# Mutations at the interface of a minibinder with a tail fibre assembly protein

Target, a Caudovirales tail fibre assembly protein from Burkholderia (possibly one domain of it): MAYTNEHMVFTLMEMYPHLAHWKDYKVAHPCCPVSGEQNADPWIVEWTAPDVKPRAEWVLDYFHEHEEEICAKLARYHRDDKLRFSDQFASLPSDAPPYLVDRHAKIVEYRAKLRDIENLPGWPLEVEWPEFPQ

Starting minibinder, 92 residues: GAKRPVVRIDLSPEEAFRLVQRLYELAGDADLAFEAVDRLKNLPGPKLPDPDAEDESPEERARRRRELDEASRRVREEAEALLRRLERRRRR

Folding the sequences together gives this model.
Amino acid sequence: MAYTNEHMVFTLMEMYPHLAHWKDYKVAHPCCPVSGEQNADPWIVEWTAPDVKPRAEWVLDYFHEHEEEICAKLARYHRDDKLRFSDQFASLPSDAPPYLVDRHAKIVEYRAKLRDIENLPGWPLEVEWPEFPQ
Amino acid sequence: GAKRPVVRIDLSPEEAFRLVQRLYELAGDADLAFEAVDRLKNLPGPKLPDPDAEDESPEERARRRRELDEASRRVREEAEALLRRLERRRRR
């Protein structure tokens, strides 16, 4: 299972609920210079809060201790983005042709799966998202 | 430098959402649009010194902060430029 910038940010949000990402701290991860893929754990690249800056290994230890909770919050964050995006498909014109009525029904099913996120494969650590219809 | 990380800077939630909408309008594929926005967040940025390096001077810290701010601005500019290129292609 990967430990990404987003995992570290959501871990810091739990450790320091009075601080804010991008305001009080920023995170980054190193990348392979050829592929661009993450090749090591993230670290805190800026810390301007009065609190003592945690060591990267302390944040990682906290993540592992609270892994399921933190991953669940991150997954719900991504789920909410997908729901917000799909809001534009929530309505049909009154004269909608049958193919749009059928697509809308599939959108309703998609959104229902997102709302029932705890039953998606891989919840909460590595969620397998439903395919967007059409 | 081989020791300096390539930084990955997040877009704000509003910028990311707006980009998904625009890419969906161009591609007609929502899953691809979400994937593309995730890829833009992971584009190579400037190399930065290791913030936990034992010898980071105040000047190096100040330079790192400026480079991080510039990297954040560059990612957003690249995302907007990508959108404009895709929009122009669609209208032709």

The site had two main faces. On one, the target's helical Arg84, Phe85, Gln88 and Phe89 met the binder's first two helices. On the other, target strands and loops bearing Trp22, Lys26, His29, Trp43 and Val45 met the binder's N-terminal strand, loops and third helix.

All structures here were modelled, and every effect on binding is a prediction, not a measurement. Each step mutated the best design so far, called the reference, and was compared with it. Mutated positions are always the binder's.

## The helical face and the long loop

Step 1 combined asparagine in place of Phe17, asparagine in place of Gln21 and phenylalanine in place of Ala30. The modelled interface deteriorated sharply, and the complex could not be placed reliably. All three original residues had lain against target Phe85, with Phe17 also reaching Arg84, Gln21 hydrogen bonding to Gln88 and Ala30 touching Phe132. Lost hydrophobic cover or crowding could be responsible, but the mutations were not separated.

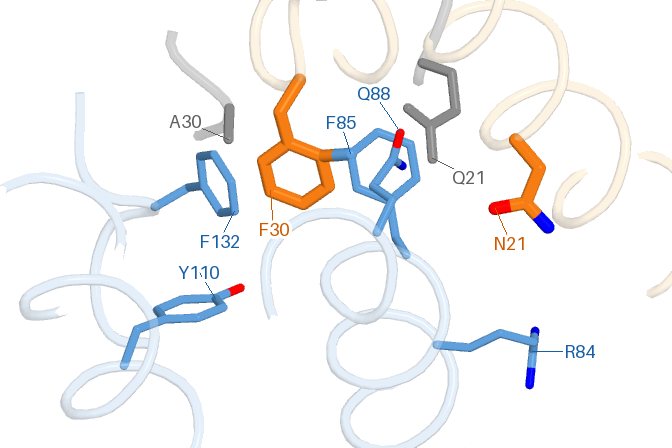
Phenylalanine in place of Ala30 and asparagine in place of Gln21 near target Phe85, Gln88 and Phe132, with old side chains gray, new ones orange and target residues blue. Only one of the repeated predictions is pictured each time, with dashes for its possible hydrogen bonds; the text follows the consensus of the predictions, so the two can differ.

In step 2, aspartate in place of Pro13, threonine in place of Asp31 and arginine in place of Pro51 were together predicted to weaken binding. Position 13 remained peripheral, while position 31 lost its packing and backbone hydrogen bond with target Phe132. In the long loop before the third helix, Arg51 kept target Trp43 but lost Val45, and binder Asp52 lost its salt bridge to target Lys53.

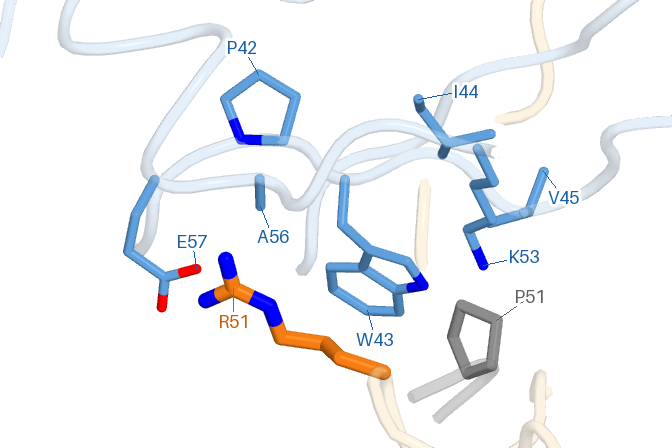
Arginine in place of Pro51, with target Trp43, Val45 and Lys53.

## The N-terminal segment and the Trp22 patch

Step 3 introduced serine in place of Pro5, glutamine in place of Val6 and glutamate in place of Ser72. The modelled interface improved, and this design became the reference. Ser5 kept target Trp43 but released Pro30. Whereas Val6 had only grazed the target, Gln6 lay against Cys31 and formed a backbone hydrogen bond with it. Glu72, in the third helix, retained target Trp22 and added a salt bridge to Lys26. Either new bond may have contributed.

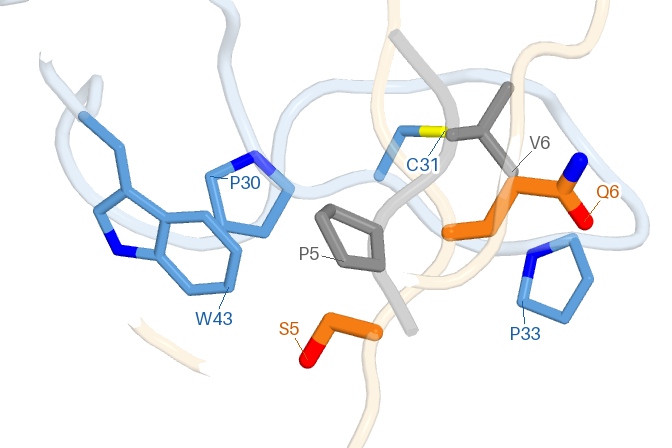
Serine in place of Pro5 and glutamine in place of Val6, near target Pro30, Cys31 and Trp43.

Glycine in place of Ser12, in step 4, was predicted to weaken binding. Serine had rested on target Trp22, which glycine hardly reached, and binder Pro13 lost contact with target His21. Glycine may also have loosened the entry into the first helix.

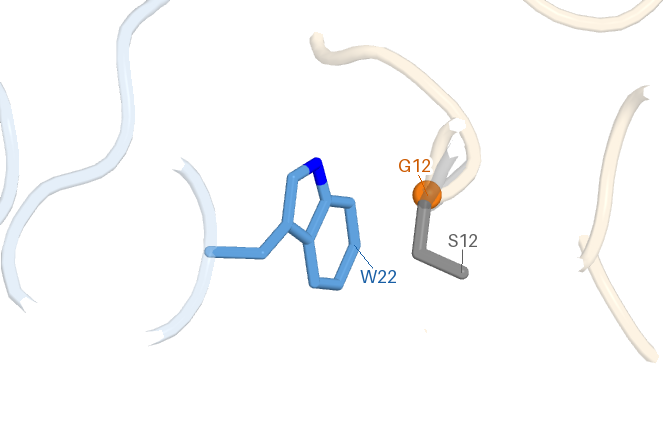
Glycine in place of Ser12, beside target Trp22.

## The long loop and the other contacts around the site

Step 5 put arginine in place of Asp50, and the modelled interface deteriorated. Both residues touched target Trp43, but binder Asp52 lost its salt bridge to target Lys53 and its hydrogen bond to the Ala56 backbone. The long, positive side chain may have disturbed the loop.

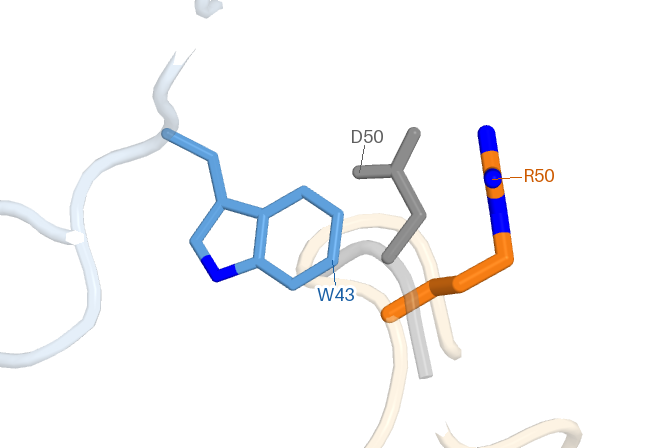
Arginine in place of Asp50, beside target Trp43.

With asparagine in place of Asp50, in step 6, predicted binding was essentially unchanged, and the reference was kept. Contact with target Trp43 persisted. Since asparagine resembles aspartate but is neutral, size and shape appeared to matter more here than negative charge.

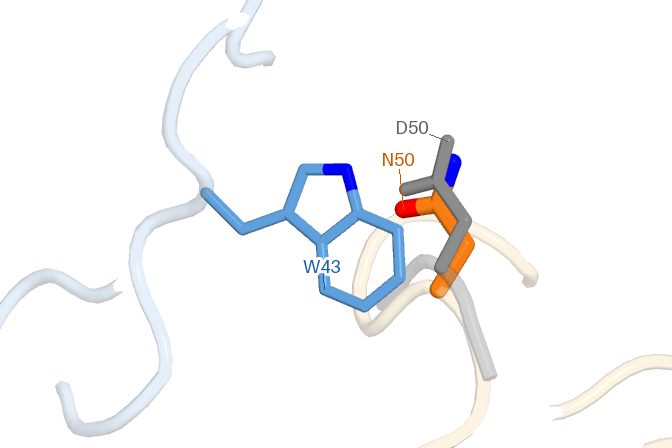
Asparagine in place of Asp50, beside target Trp43.

Threonine in place of Gln6 left the modelled interface about as good in step 7 and was not adopted. It preserved the backbone bond and packing with target Cys31 and also reached Pro33. Binder Arg8 exchanged its Cys31 contact for a hydrogen bond to target His29. The strand pairing apparently did not require glutamine.

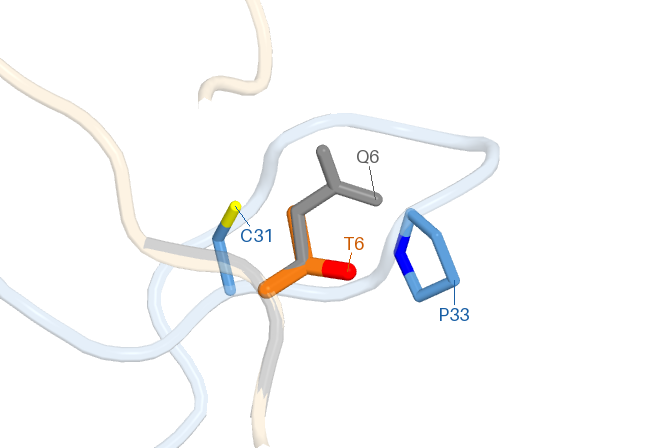
Threonine in place of Gln6, with target Cys31 and Pro33.

In step 8, arginine in place of Asp52 was predicted to weaken binding. Aspartate had paired with target Lys53, lain against Arg55 and hydrogen bonded to the Ala56 backbone; arginine merely brushed Glu57. A positive charge was probably ill suited to these basic neighbours.

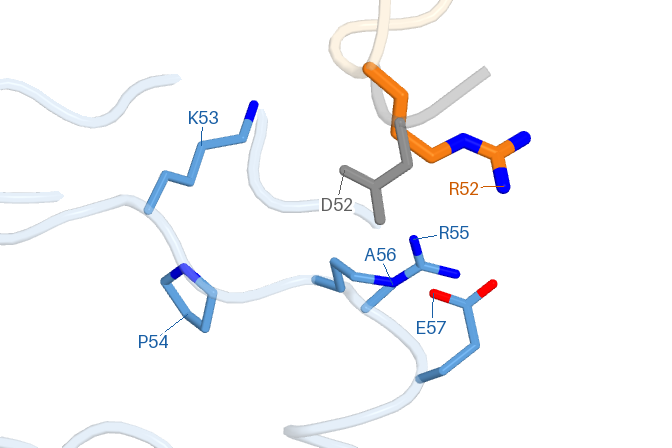
Arginine in place of Asp52, with target Lys53, Arg55, Ala56 and Glu57.

Step 9 paired valine in place of Ile9 with valine in place of Pro49. The pair was predicted to strengthen binding and was carried into the reference. Position 9 lost a faint contact with target Ala28, and position 49 still only skimmed Trp43, although binder Pro51 gained packing against target Val45. The mutated residues' own contacts did not explain the gain.

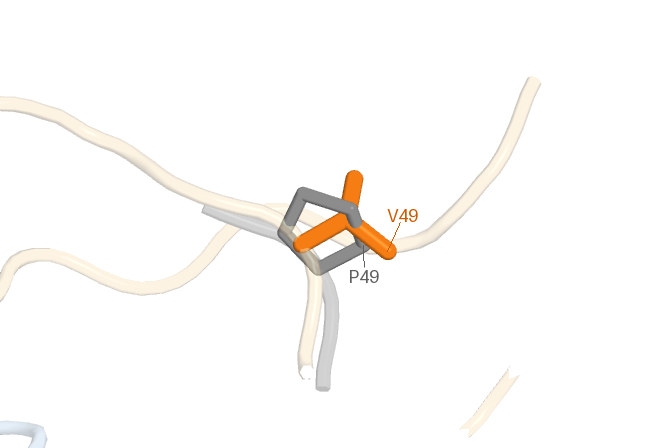
Valine in place of Pro49, with no target residue close enough to be drawn.

Glutamine in place of Glu14 and glycine in place of Asp50 followed in step 10, and the modelled interface deteriorated markedly. Neutralizing position 14, in the first helix, removed the salt bridge to target Arg84. Gly50 scarcely reached target Trp43, and binder Asp52 lost its bond to the target's Ala56 backbone. Either mutation, or both, could have caused the decline.

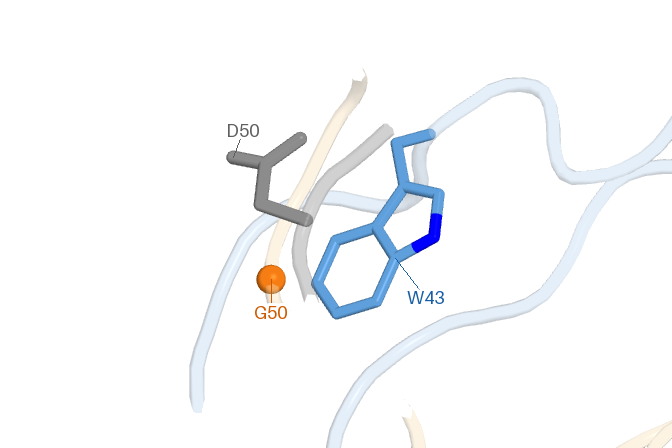
Glycine in place of Asp50, beside target Trp43.

Step 11 combined tyrosine in place of Phe17, leucine in place of Asp31 and threonine in place of Asp50. Binding was predicted to weaken greatly, and no dependable arrangement of the complex emerged. Phe17 had fitted against target Asp81, Arg84 and Phe85, where an added hydroxyl might not be accommodated. Asp31 had been marginal and Asp50 had touched target Trp43, but no single cause could be assigned.

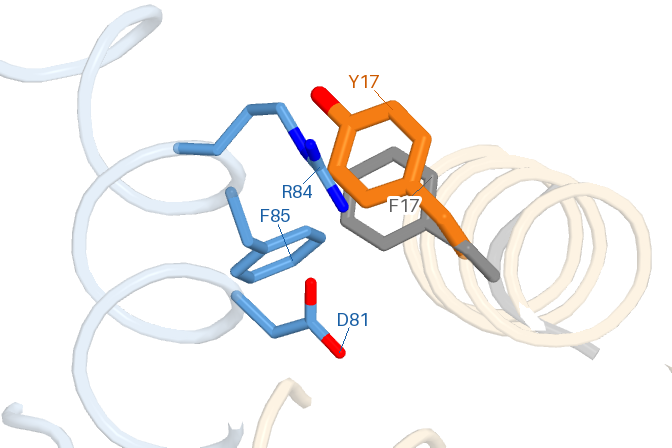
Tyrosine in place of Phe17, with target Asp81, Arg84 and Phe85.

Step 12 tested arginine in place of Pro51 alone, and the modelled interface deteriorated severely. Contact with target Trp43 survived, but that with Val45 did not. Farther away, binder Glu14 lost target Arg84, and binder Arg8 lost target Cys31 and Gly36. Proline's compact, rigid ring may have held the loop in a shape that suited the whole interface.

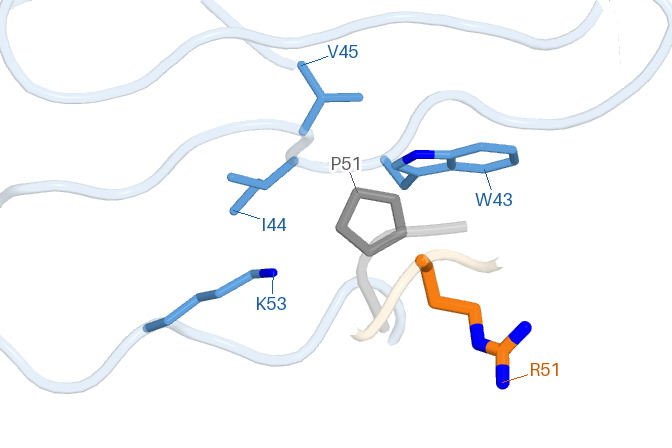
Arginine in place of Pro51, with target Trp43, Val45 and Lys53.

## The third helix and the target's strands

In step 13, glutamate in place of Asp31 and tryptophan in place of Glu72 made little difference to predicted binding and were not retained. Position 31 stayed marginal. Trp72 lay against target Trp22 and Lys26, perhaps compensating through packing for the lost Lys26 salt bridge. Binder Arg65 also lost its salt bridge to target Glu46.

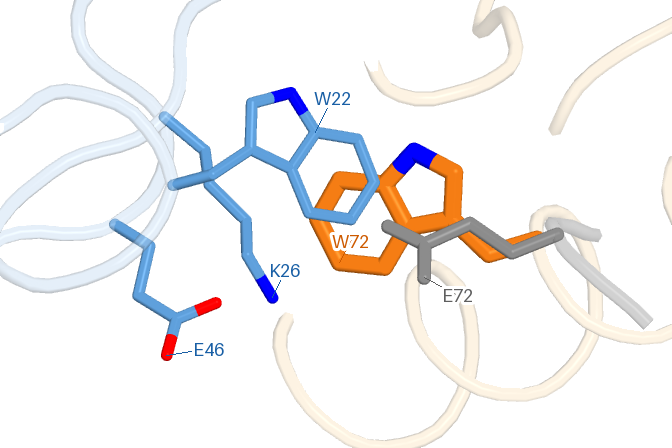
Tryptophan in place of Glu72, with target Trp22, Lys26 and Glu46.

Step 14 placed glutamate in place of Asp29 and phenylalanine in place of Pro51, which were predicted to weaken binding substantially. Glu29 kept the hydrogen bond to target Gln134, and Phe51 added Ile44 to its Trp43 and Val45 contacts. However, binder Ser5, Gln6 and Asp10 lost contacts with target Trp43, Cys31 and Asn5, respectively. The larger ring may have displaced the N-terminal segment, although its effect was not isolated.

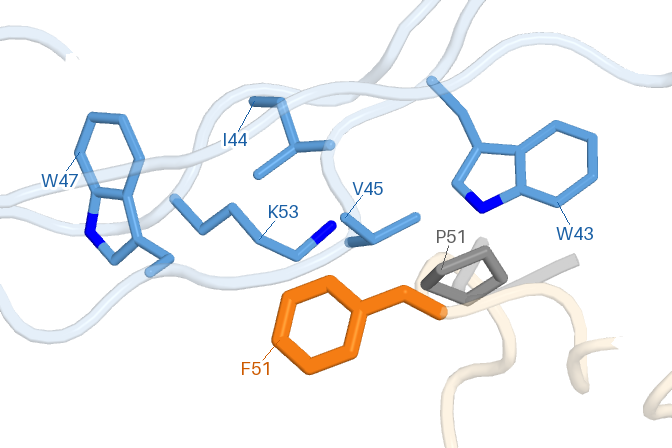
Phenylalanine in place of Pro51, with target Trp43, Ile44 and Val45.

The modelled interface deteriorated in step 15 with valine in place of Arg64. Arginine had reached from the third helix to hydrogen bond with the backbone of target Val45, which the short, nonpolar valine could not do. Binder Pro51 and Asp52 also lost target Val45 and Lys53, respectively, suggesting that Arg64 helped seat the loop.

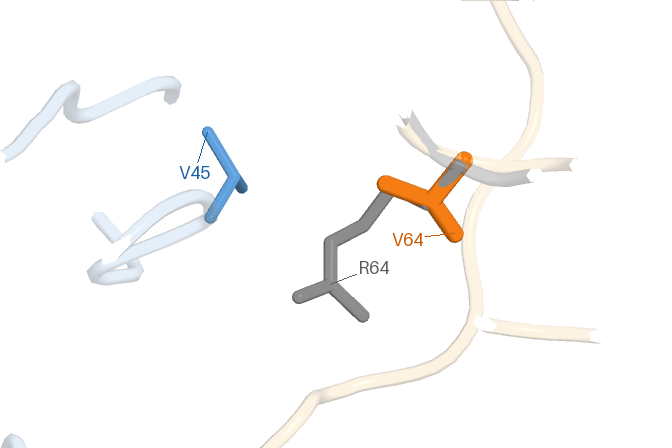
Valine in place of Arg64, beside target Val45.

Tryptophan in place of Val7, in step 16, was predicted to weaken binding considerably. It kept valine's contacts with target Ala28, His29 and Trp43 and added Val45. Yet binder Ser5, Arg8 and Pro13 lost contacts with target Trp43, Gly36 and His21, respectively, so the indole was probably too bulky for this strand position.

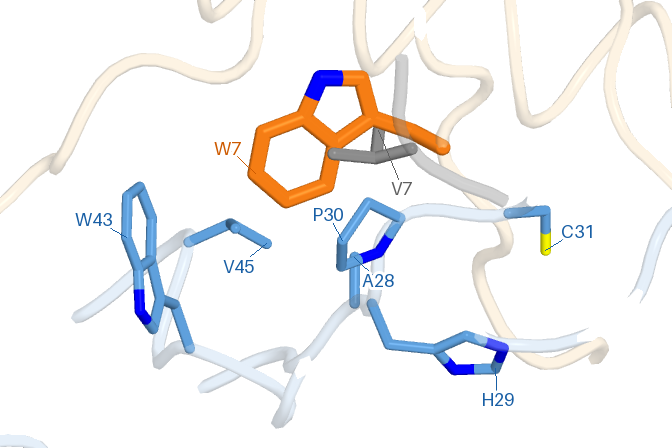
Tryptophan in place of Val7, with target Ala28, His29, Trp43 and Val45.

Step 17 introduced histidine in place of Glu15 and tyrosine in place of Leu68, and the modelled interface deteriorated strongly. The binder shifted on the target, and neither new residue held a stable contact. Leu68 had lain against target Val45, whereas Glu15 had only grazed Trp22. Tyrosine's bulk was a plausible but unconfirmed cause.

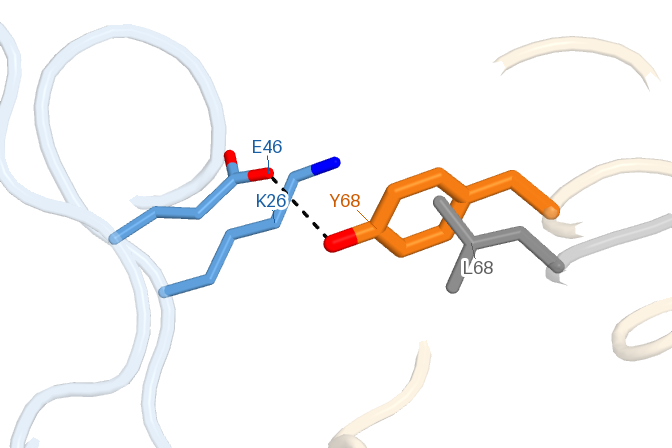
Tyrosine in place of Leu68, with the old binder superimposed on the new pose, near target Lys26 and Glu46.

In step 18, glutamine in place of Arg8 was predicted to strengthen binding, and it entered the reference. Arginine had extended to target Cys31 and Gly36. Glutamine gave these up, kept the packing and backbone pairing with target His29, and added hydrogen bonds to Asn5 and the His29 backbone. Its shorter amide, both donor and acceptor, probably matched these nearby partners better.

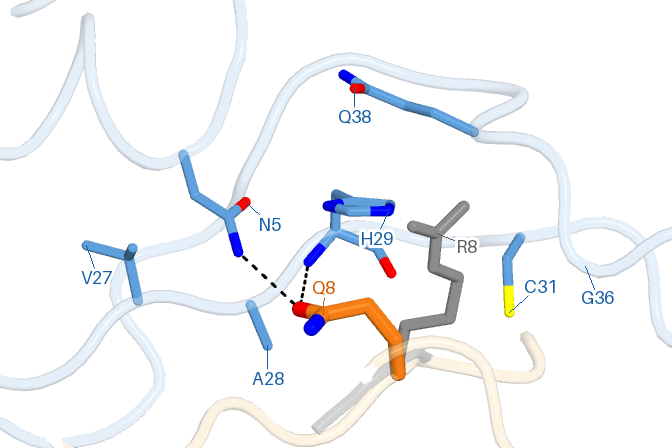
Glutamine in place of Arg8, with target Asn5, His29, Cys31 and Gly36.

## The complete interface

The best design carried Ser5, Gln6, Gln8, Val9, Val49 and Glu72 from steps 3, 9 and 18. Its interface was modelled with confidence, and it was predicted to bind far more strongly than the start.

Final sequence: GAKRSQVQVDLSPEEAFRLVQRLYELAGDADLAFEAVDRLKNLPGPKLVDPDAEDESPEERARRRRELDEAERRVREEAEALLRRLERRRRR

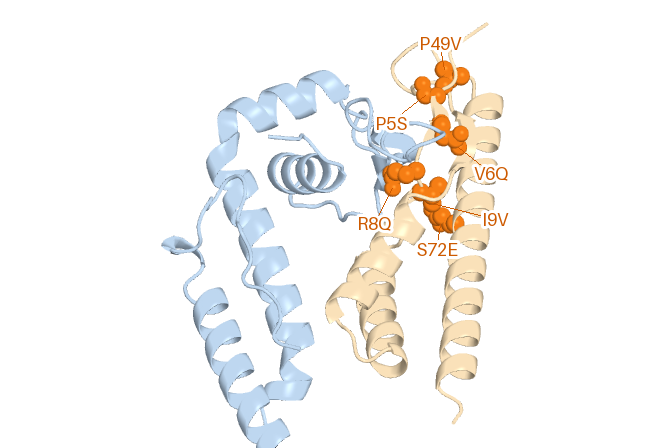
The final complex, with the target pale blue, the binder pale orange and side chains differing from the start as orange spheres.

On the helical face, the predictions favored hydrophobic cover of target Phe85 by binder Phe17, Val20, Tyr24, Ala30 and Phe34, bordered by Glu14 pairing with target Arg84 and Gln21 bonding to target Gln88. These positions were mutated only in combination or not at all, so their individual importance remained uncertain.

On the other face, they favored backbone pairing with target His29 and Cys31, supported by binder glutamine or threonine at 6, compact valine at 7, glutamine at 8 and serine at 12. The binder's long loop fared best with aspartate or asparagine at 50, proline at 51 and aspartate at 52, facing target Trp43 and Lys53. Binder Arg64 and Leu68 held target Val45, while position 72 accepted glutamate or tryptophan against target Trp22 and Lys26.

The predictions argued against arginine at binder positions 50 to 52, glycine at 12, a short nonpolar residue at 64, and large aromatics at 7 and probably 51 and 68. Extra local contact was not expected to help when it came at the expense of contacts elsewhere.